The target is a DUF6968 domain-containing protein from Acetobacteraceae, possibly a single domain of the full protein. The binder is a nanobody (VHH) of 126 residues, numbered sequentially along its chain rather than by an antibody scheme.

Target sequence: MIATRVYEVDGRPELRVAIEQPIMEENGNWFCGYEIQGPKTSIKGSFGGADALQALILAIYAIRLKLELSDEYLEGRLSLDGAKDHLDLPDPALHPHHPANVEHFRRHAPEA

Starting nanobody: QVQLQESGGGLVQAGGSLRLSCAASGSISSIDGIGWYRQAPGKEREFVAGILRNGRTNYADSVKGRFTISRDNAKNTVYLQMNSLKPEDTAVYYCAVDDAILLPLFGYKGESKGYWGQGTQVTVSS

Predicted complex (target, then binder):
């Protein structure tokens, strides 16, 4: 794990998010794992990008979206440092869409 | 652990309509997003439409105004109503969930290790 954070559920510090180190896989793509762990929640996921930074950014966006869709958030029980419904993560809906994707950033593709 | 079953594909004349269904079952704690991809012969698989647990939807530009995605809250089932079909819509349509839908619904073309169904063929004749 390279970064962690704990959110309060009903005022108690019970929901942990974590980001793993991005890892390059055999196909040359990078994947960044993430976890969301709570009293009744155990989520593991990953997202791939053309480099480690893209994979990391996409994993952060995935955490943001999964928190926004969680029962804790939708029921108004999730907080951070007492602030309700404030996730303190970048919102993928507000980020200017870059037209590039995994293939745009693949380091091995131009040498074919 | 997750099972996705598509249905509703078939052969239809241009200008016609089809309705696809996808039911999700198995060992998932929740489904945050569900939707559709398609793959035409010789082309990459592309996002078509998605719907999130909170009701938010988005569509590929090529299908906006013609396709409508909807969700049956009681059954973890999604429908894709496909109207004004064109030969260019000919493809295998795949149901997908969660990581395959969440970010692509916002236009991000990352790879995910989500779950996909077996696909259903849609053929639009001219």

The site on the target combines a helical surface (L58, Y61, L65, K66, E68, L69, D71), strands (including E25, N29, F31, Y34, F47, G48) and loops (including P92, A93, H95, H97, F105). The nanobody's CDR1 and CDR2 meet the stretch from K66 to D71, while its CDR3 spreads over all three parts. Every structure and binding effect here comes from evaluating modelled interfaces, not from experiment.

With the starting design as the running best, what do D32->G and R53->Y do? Computed binding goes down sharply. The binder's D32 forms a salt bridge with target K66 and rests on L69, while its R53 pairs with target D71 and hydrogen-bonds to the L69 backbone. The mutant has no reliable pose, but neither new residue is charged, so losing both bridges is a plausible cause.

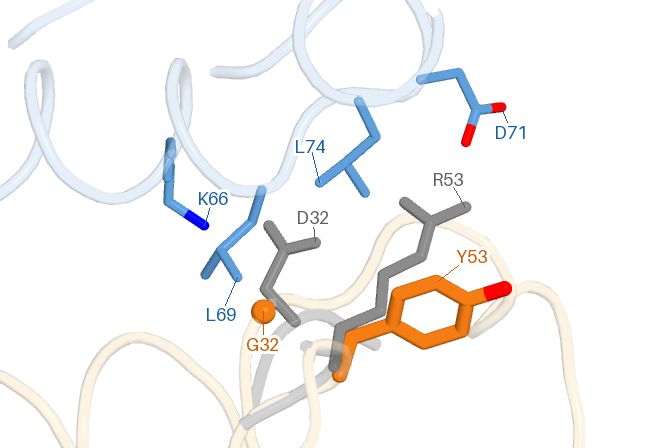
D32->G and R53->Y laid onto the earlier pose near target K66, L69 and D71, with old side chains gray, new ones orange and target residues blue. Here and below, any dashes link polar atoms that lie close in one sampled model; the text follows the consensus of the predictions, so the two can differ.

How about D32->I with L103->P? The pair is computed to be unfavorable. Besides removing the charge opposite target K66, it takes away a leucine that lies against target F47, L58, Y61 and L65. Proline has less reach and constrains the backbone, though the pose is too uncertain to show which replacement matters.

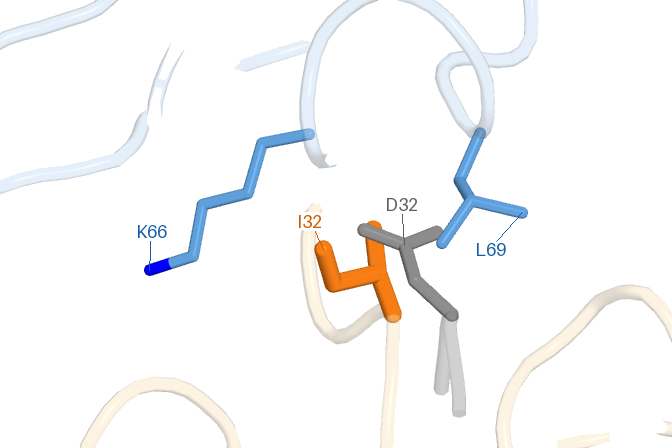
D32->I beside target K66 and L69.

What comes of R53->K and Y108->W? Computed binding goes down. Lysine keeps the charge facing target D71 but offers fewer hydrogen-bonding options than arginine. The binder's Y108 touches target L58, Y61 and P92 and hydrogen-bonds to the P92 backbone, an arrangement the larger tryptophan may not fit. The model cannot place this mutant with confidence.

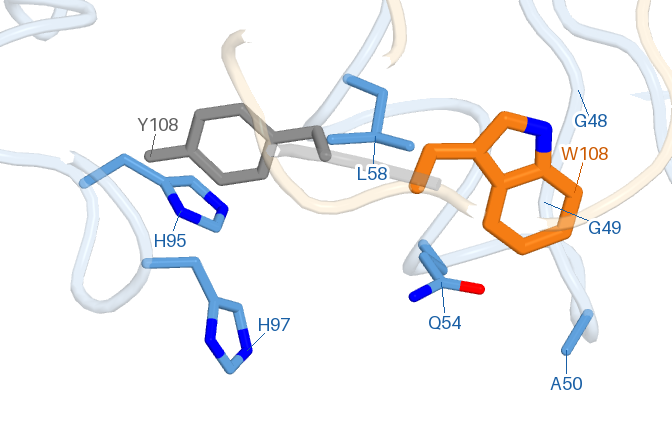
Y108->W among target residues including L58, H95 and H97.

What happens with L102->S and L103->A? This mutant is computed to be unfavorable. The binder's L102 leans on target K66, and its L103 covers the hydrophobic patch around target Y61. Shortening both probably leaves less nonpolar surface buried, although there is no dependable pose to confirm it.

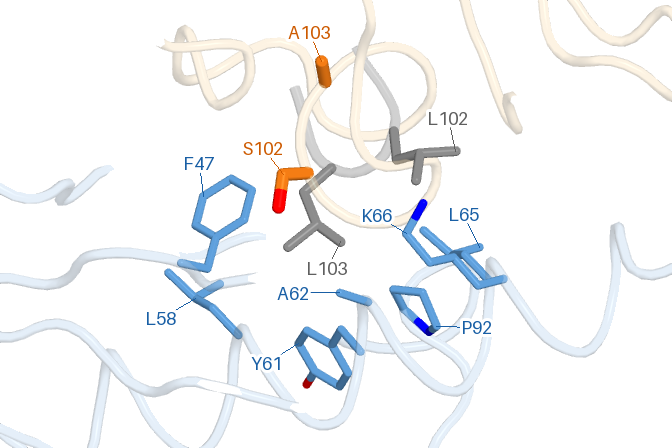
L102->S and L103->A laid onto the earlier pose near target F47, L58, Y61, L65 and K66.

And D98->Y on its own? Computed binding falls steeply, and the pose becomes uncertain. The binder's D98 only grazes target K66, so its contacts hardly explain so large an effect. Perhaps its negative charge helps near the lysine, or a bulky ring disturbs CDR3.

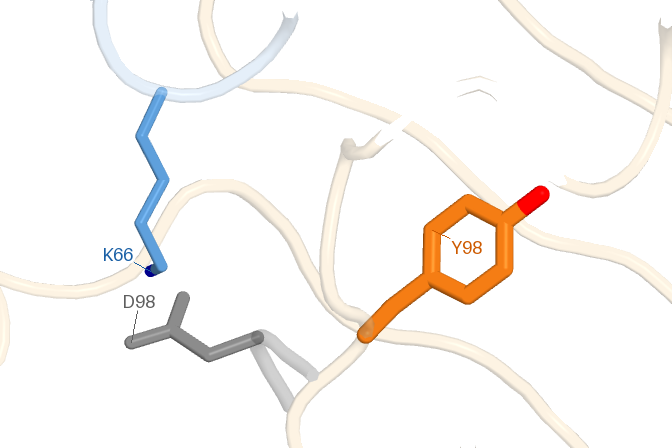
D98->Y laid onto the earlier pose beside target K66.

Where do L102->I and S112->R lead? Computed binding goes down. Isoleucine moves the branch point of the side chain that touches target K66, while arginine puts a long, charged group where a small serine meets target F47. Either could spoil the fit, and the new contacts are unresolved.

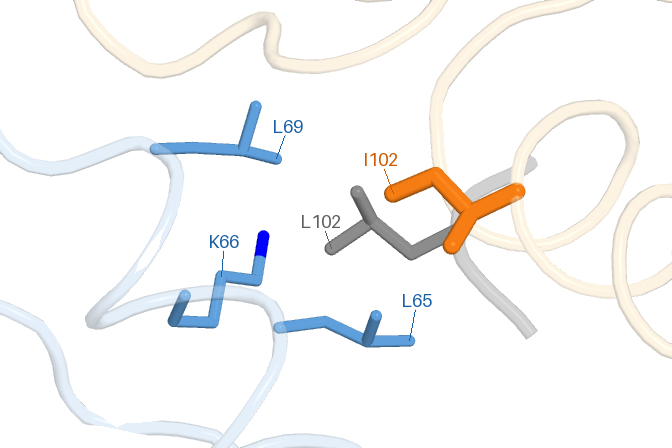
L102->I near target L65, K66 and L69.

What is the effect of L52->A with F106->M? The combination is computed to be unfavorable, with no trustworthy pose. The binder's L52 just brushes target L69, whereas its F106 sits against target L65 and A93. Flexible methionine may fill that space less well than a flat ring, but the alanine could also contribute.

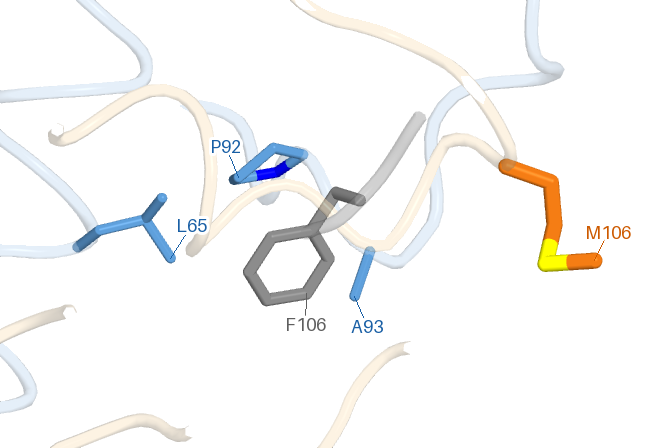
F106->M laid onto the earlier pose near target L65, P92 and A93.

How do N54->Q and Y108->A fare? Computed binding drops by a wide margin. Glutamine lengthens a side chain resting on target L69, and alanine removes the ring that reaches target L58, Y61 and P92. An unfilled space there is a reasonable suspect, though the mutant cannot be positioned reliably.

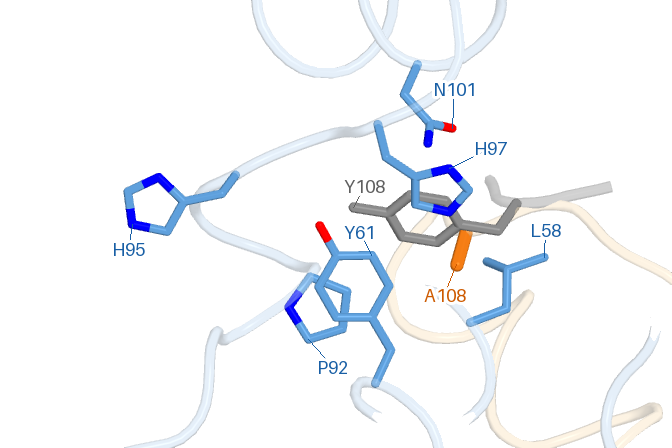
Y108->A among target residues including L58, Y61, P92 and H95.

What about D32->V together with D99->M? They are computed to be strongly unfavorable. Valine cannot keep the salt bridge to target K66, and methionine is a poor substitute for an aspartate that hydrogen-bonds to target Y34 while touching F47. The pose is uncertain, but losing two acids near the lysine may be costly.

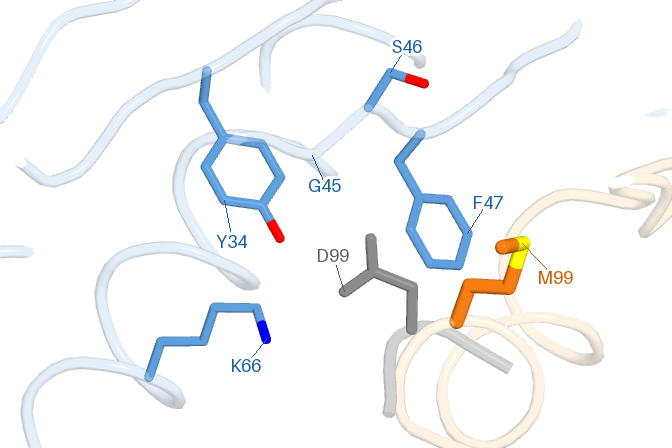
D99->M laid onto the earlier pose near target Y34, F47 and K66.

Does P104->N alone change anything? Yes, computed binding goes down, and the model settles on no clear pose. The binder's P104 has no consistent contact with the target, so contacts offer no explanation. An indirect effect on CDR3 is possible.

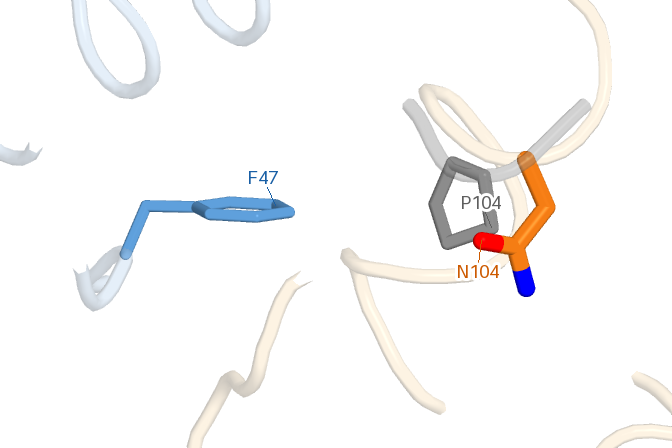
P104->N with target F47 nearby.

What follows from L102->F and F106->I? The mutant is computed to be unfavorable. It adds a ring next to target K66 and removes the one against target L65 and A93. Both positions stay hydrophobic, which suggests that shape matters, although the new packing cannot be established.

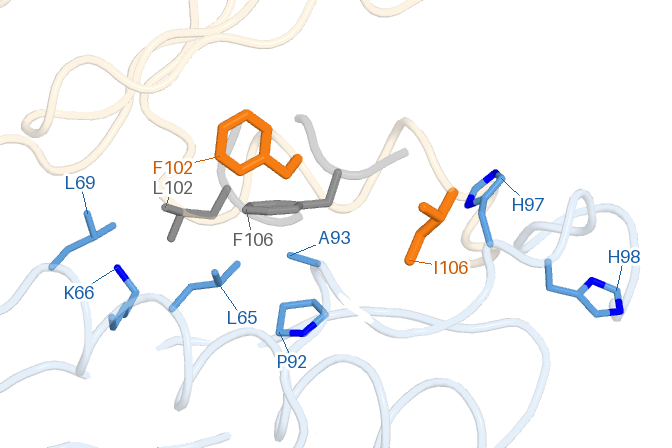
L102->F and F106->I laid onto the earlier pose near target L65, K66, L69 and A93.

What if the replacements are D99->Q and K113->H? Computed binding goes down a long way. Glutamine removes the charge from the binder's hydrogen-bond partner for target Y34. The binder's K113 bridges to target E25 and lies along F31, and the shorter, mostly neutral histidine is unlikely to keep that bridge. No convincing pose emerges to separate the two effects.

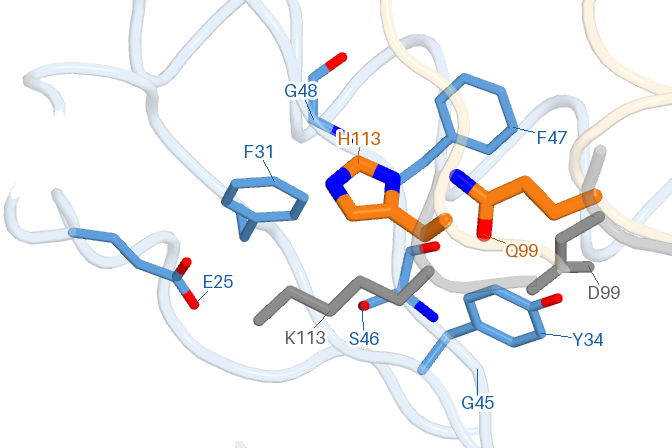
D99->Q and K113->H laid onto the earlier pose near target E25, F31, Y34 and F47.

How does Y108->I with E111->T turn out? It is computed to be favorable and becomes the running best. The binder's I108 gives up target L58 and the hydrogen bond to P92, but still touches Y61 and P92 and adds H95. Its T111 keeps the F31 contact and the backbone hydrogen bond to target G48, and now also presses against G48. Either compact side chain may fit better, and removing an acid near the aromatic F31 may help too.

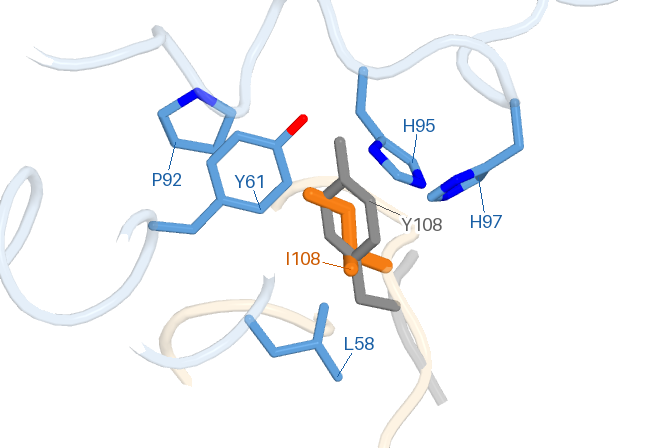
Y108->I among target L58, Y61, P92, H95 and H97.

Starting from there, what do N54->D and T111->L bring? Computed binding goes up, and both are carried into the running best. The binder's D54 rests on target L69 as the asparagine did. Its L111 retains the threonine's contacts and also reaches target N29, while its R56 gains a salt bridge with target E68. Broader coverage of the strands is a plausible benefit, but the gain belongs to the pair.

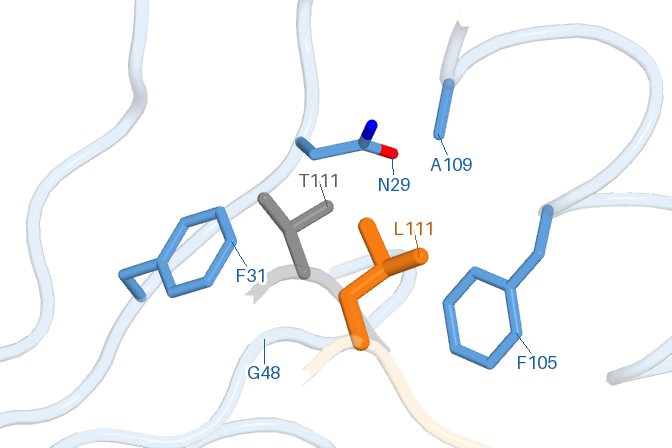
T111->L near target N29, F31, G48 and F105.

What does P104->L do to that design? It is computed to be favorable and joins the running best. Like the proline, the leucine makes no lasting target contact, but its surroundings shift. The binder's D99 gains a salt bridge to target K66, and its L102 adds target L65 and L69, while the bridges from binder R56 to target E68 and binder D98 to target K66 disappear. Since asparagine lowers computed binding in the starting design, simply removing proline seems insufficient; a nonpolar side chain may help shape the loop.

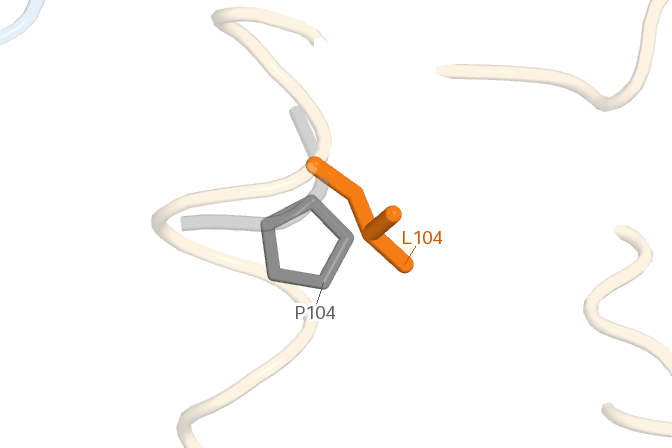
P104->L, with no target residue near enough to be drawn.

What happens when that running best takes D32->G and R53->G? Computed binding goes down heavily, so neither is kept. The glycines make no steady target contacts, forfeiting the salt bridges to K66 and D71 and the contacts with L69. The binder's L102 also leaves target L69, and its F106 loses a backbone hydrogen bond with target H97, suggesting that the pair helps seat CDR3 as well.

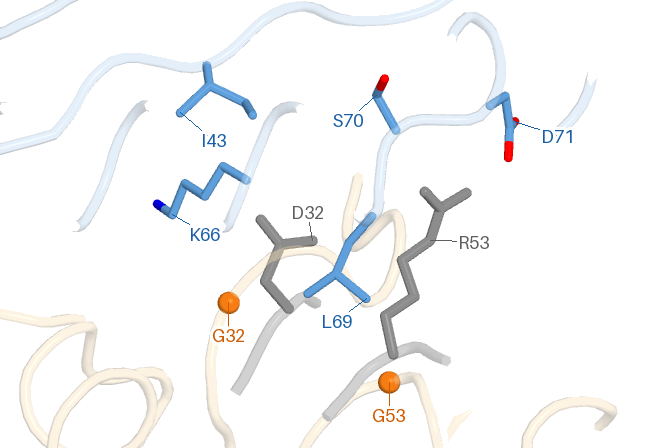
D32->G and R53->G near target K66, L69, S70 and D71.

The best design overall carries N54->D, P104->L, Y108->I and E111->L, the last by way of threonine. Its interface is modelled with confidence, and its computed binding is far better than that of the start.

Final nanobody: QVQLQESGGGLVQAGGSLRLSCAASGSISSIDGIGWYRQAPGKEREFVAGILRDGRTNYADSVKGRFTISRDNAKNTVYLQMNSLKPEDTAVYYCAVDDAILLLLFGIKGLSKGYWGQGTQVTVSS

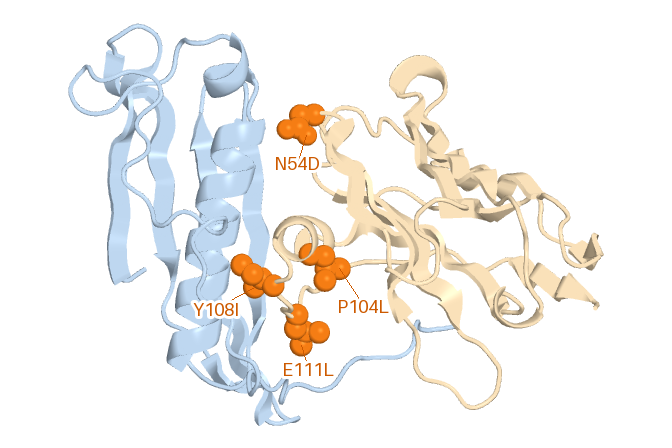
The final complex, with the target pale blue, the binder pale orange and the side chains that differ from the start as orange spheres.

For this target, the predictions favor a hydrophobic CDR3 bordered by matched charges. The binder's L102, L103 and F106 cover the region of target F47, L58, Y61, L65 and L69, its I108 meets target Y61, P92 and H95, and its L111 lies over target F31 with a backbone hydrogen bond to G48. Around them, the predictions favor acids at binder 32 and 99 for target K66, arginine at 53 for target D71, and lysine at 113 for target E25. Away from steady contact, leucine is preferred at binder 104.

They argue against stripping those charges, shrinking or reshaping binder 102, 103 and 106, and placing tyrosine at 98 or asparagine at 104. Alanine or tryptophan at 108 and arginine at 112 also look risky. Only the replacements at 98 and 104 are tested alone, so the other preferences are inferred from pairs and their modelled contacts.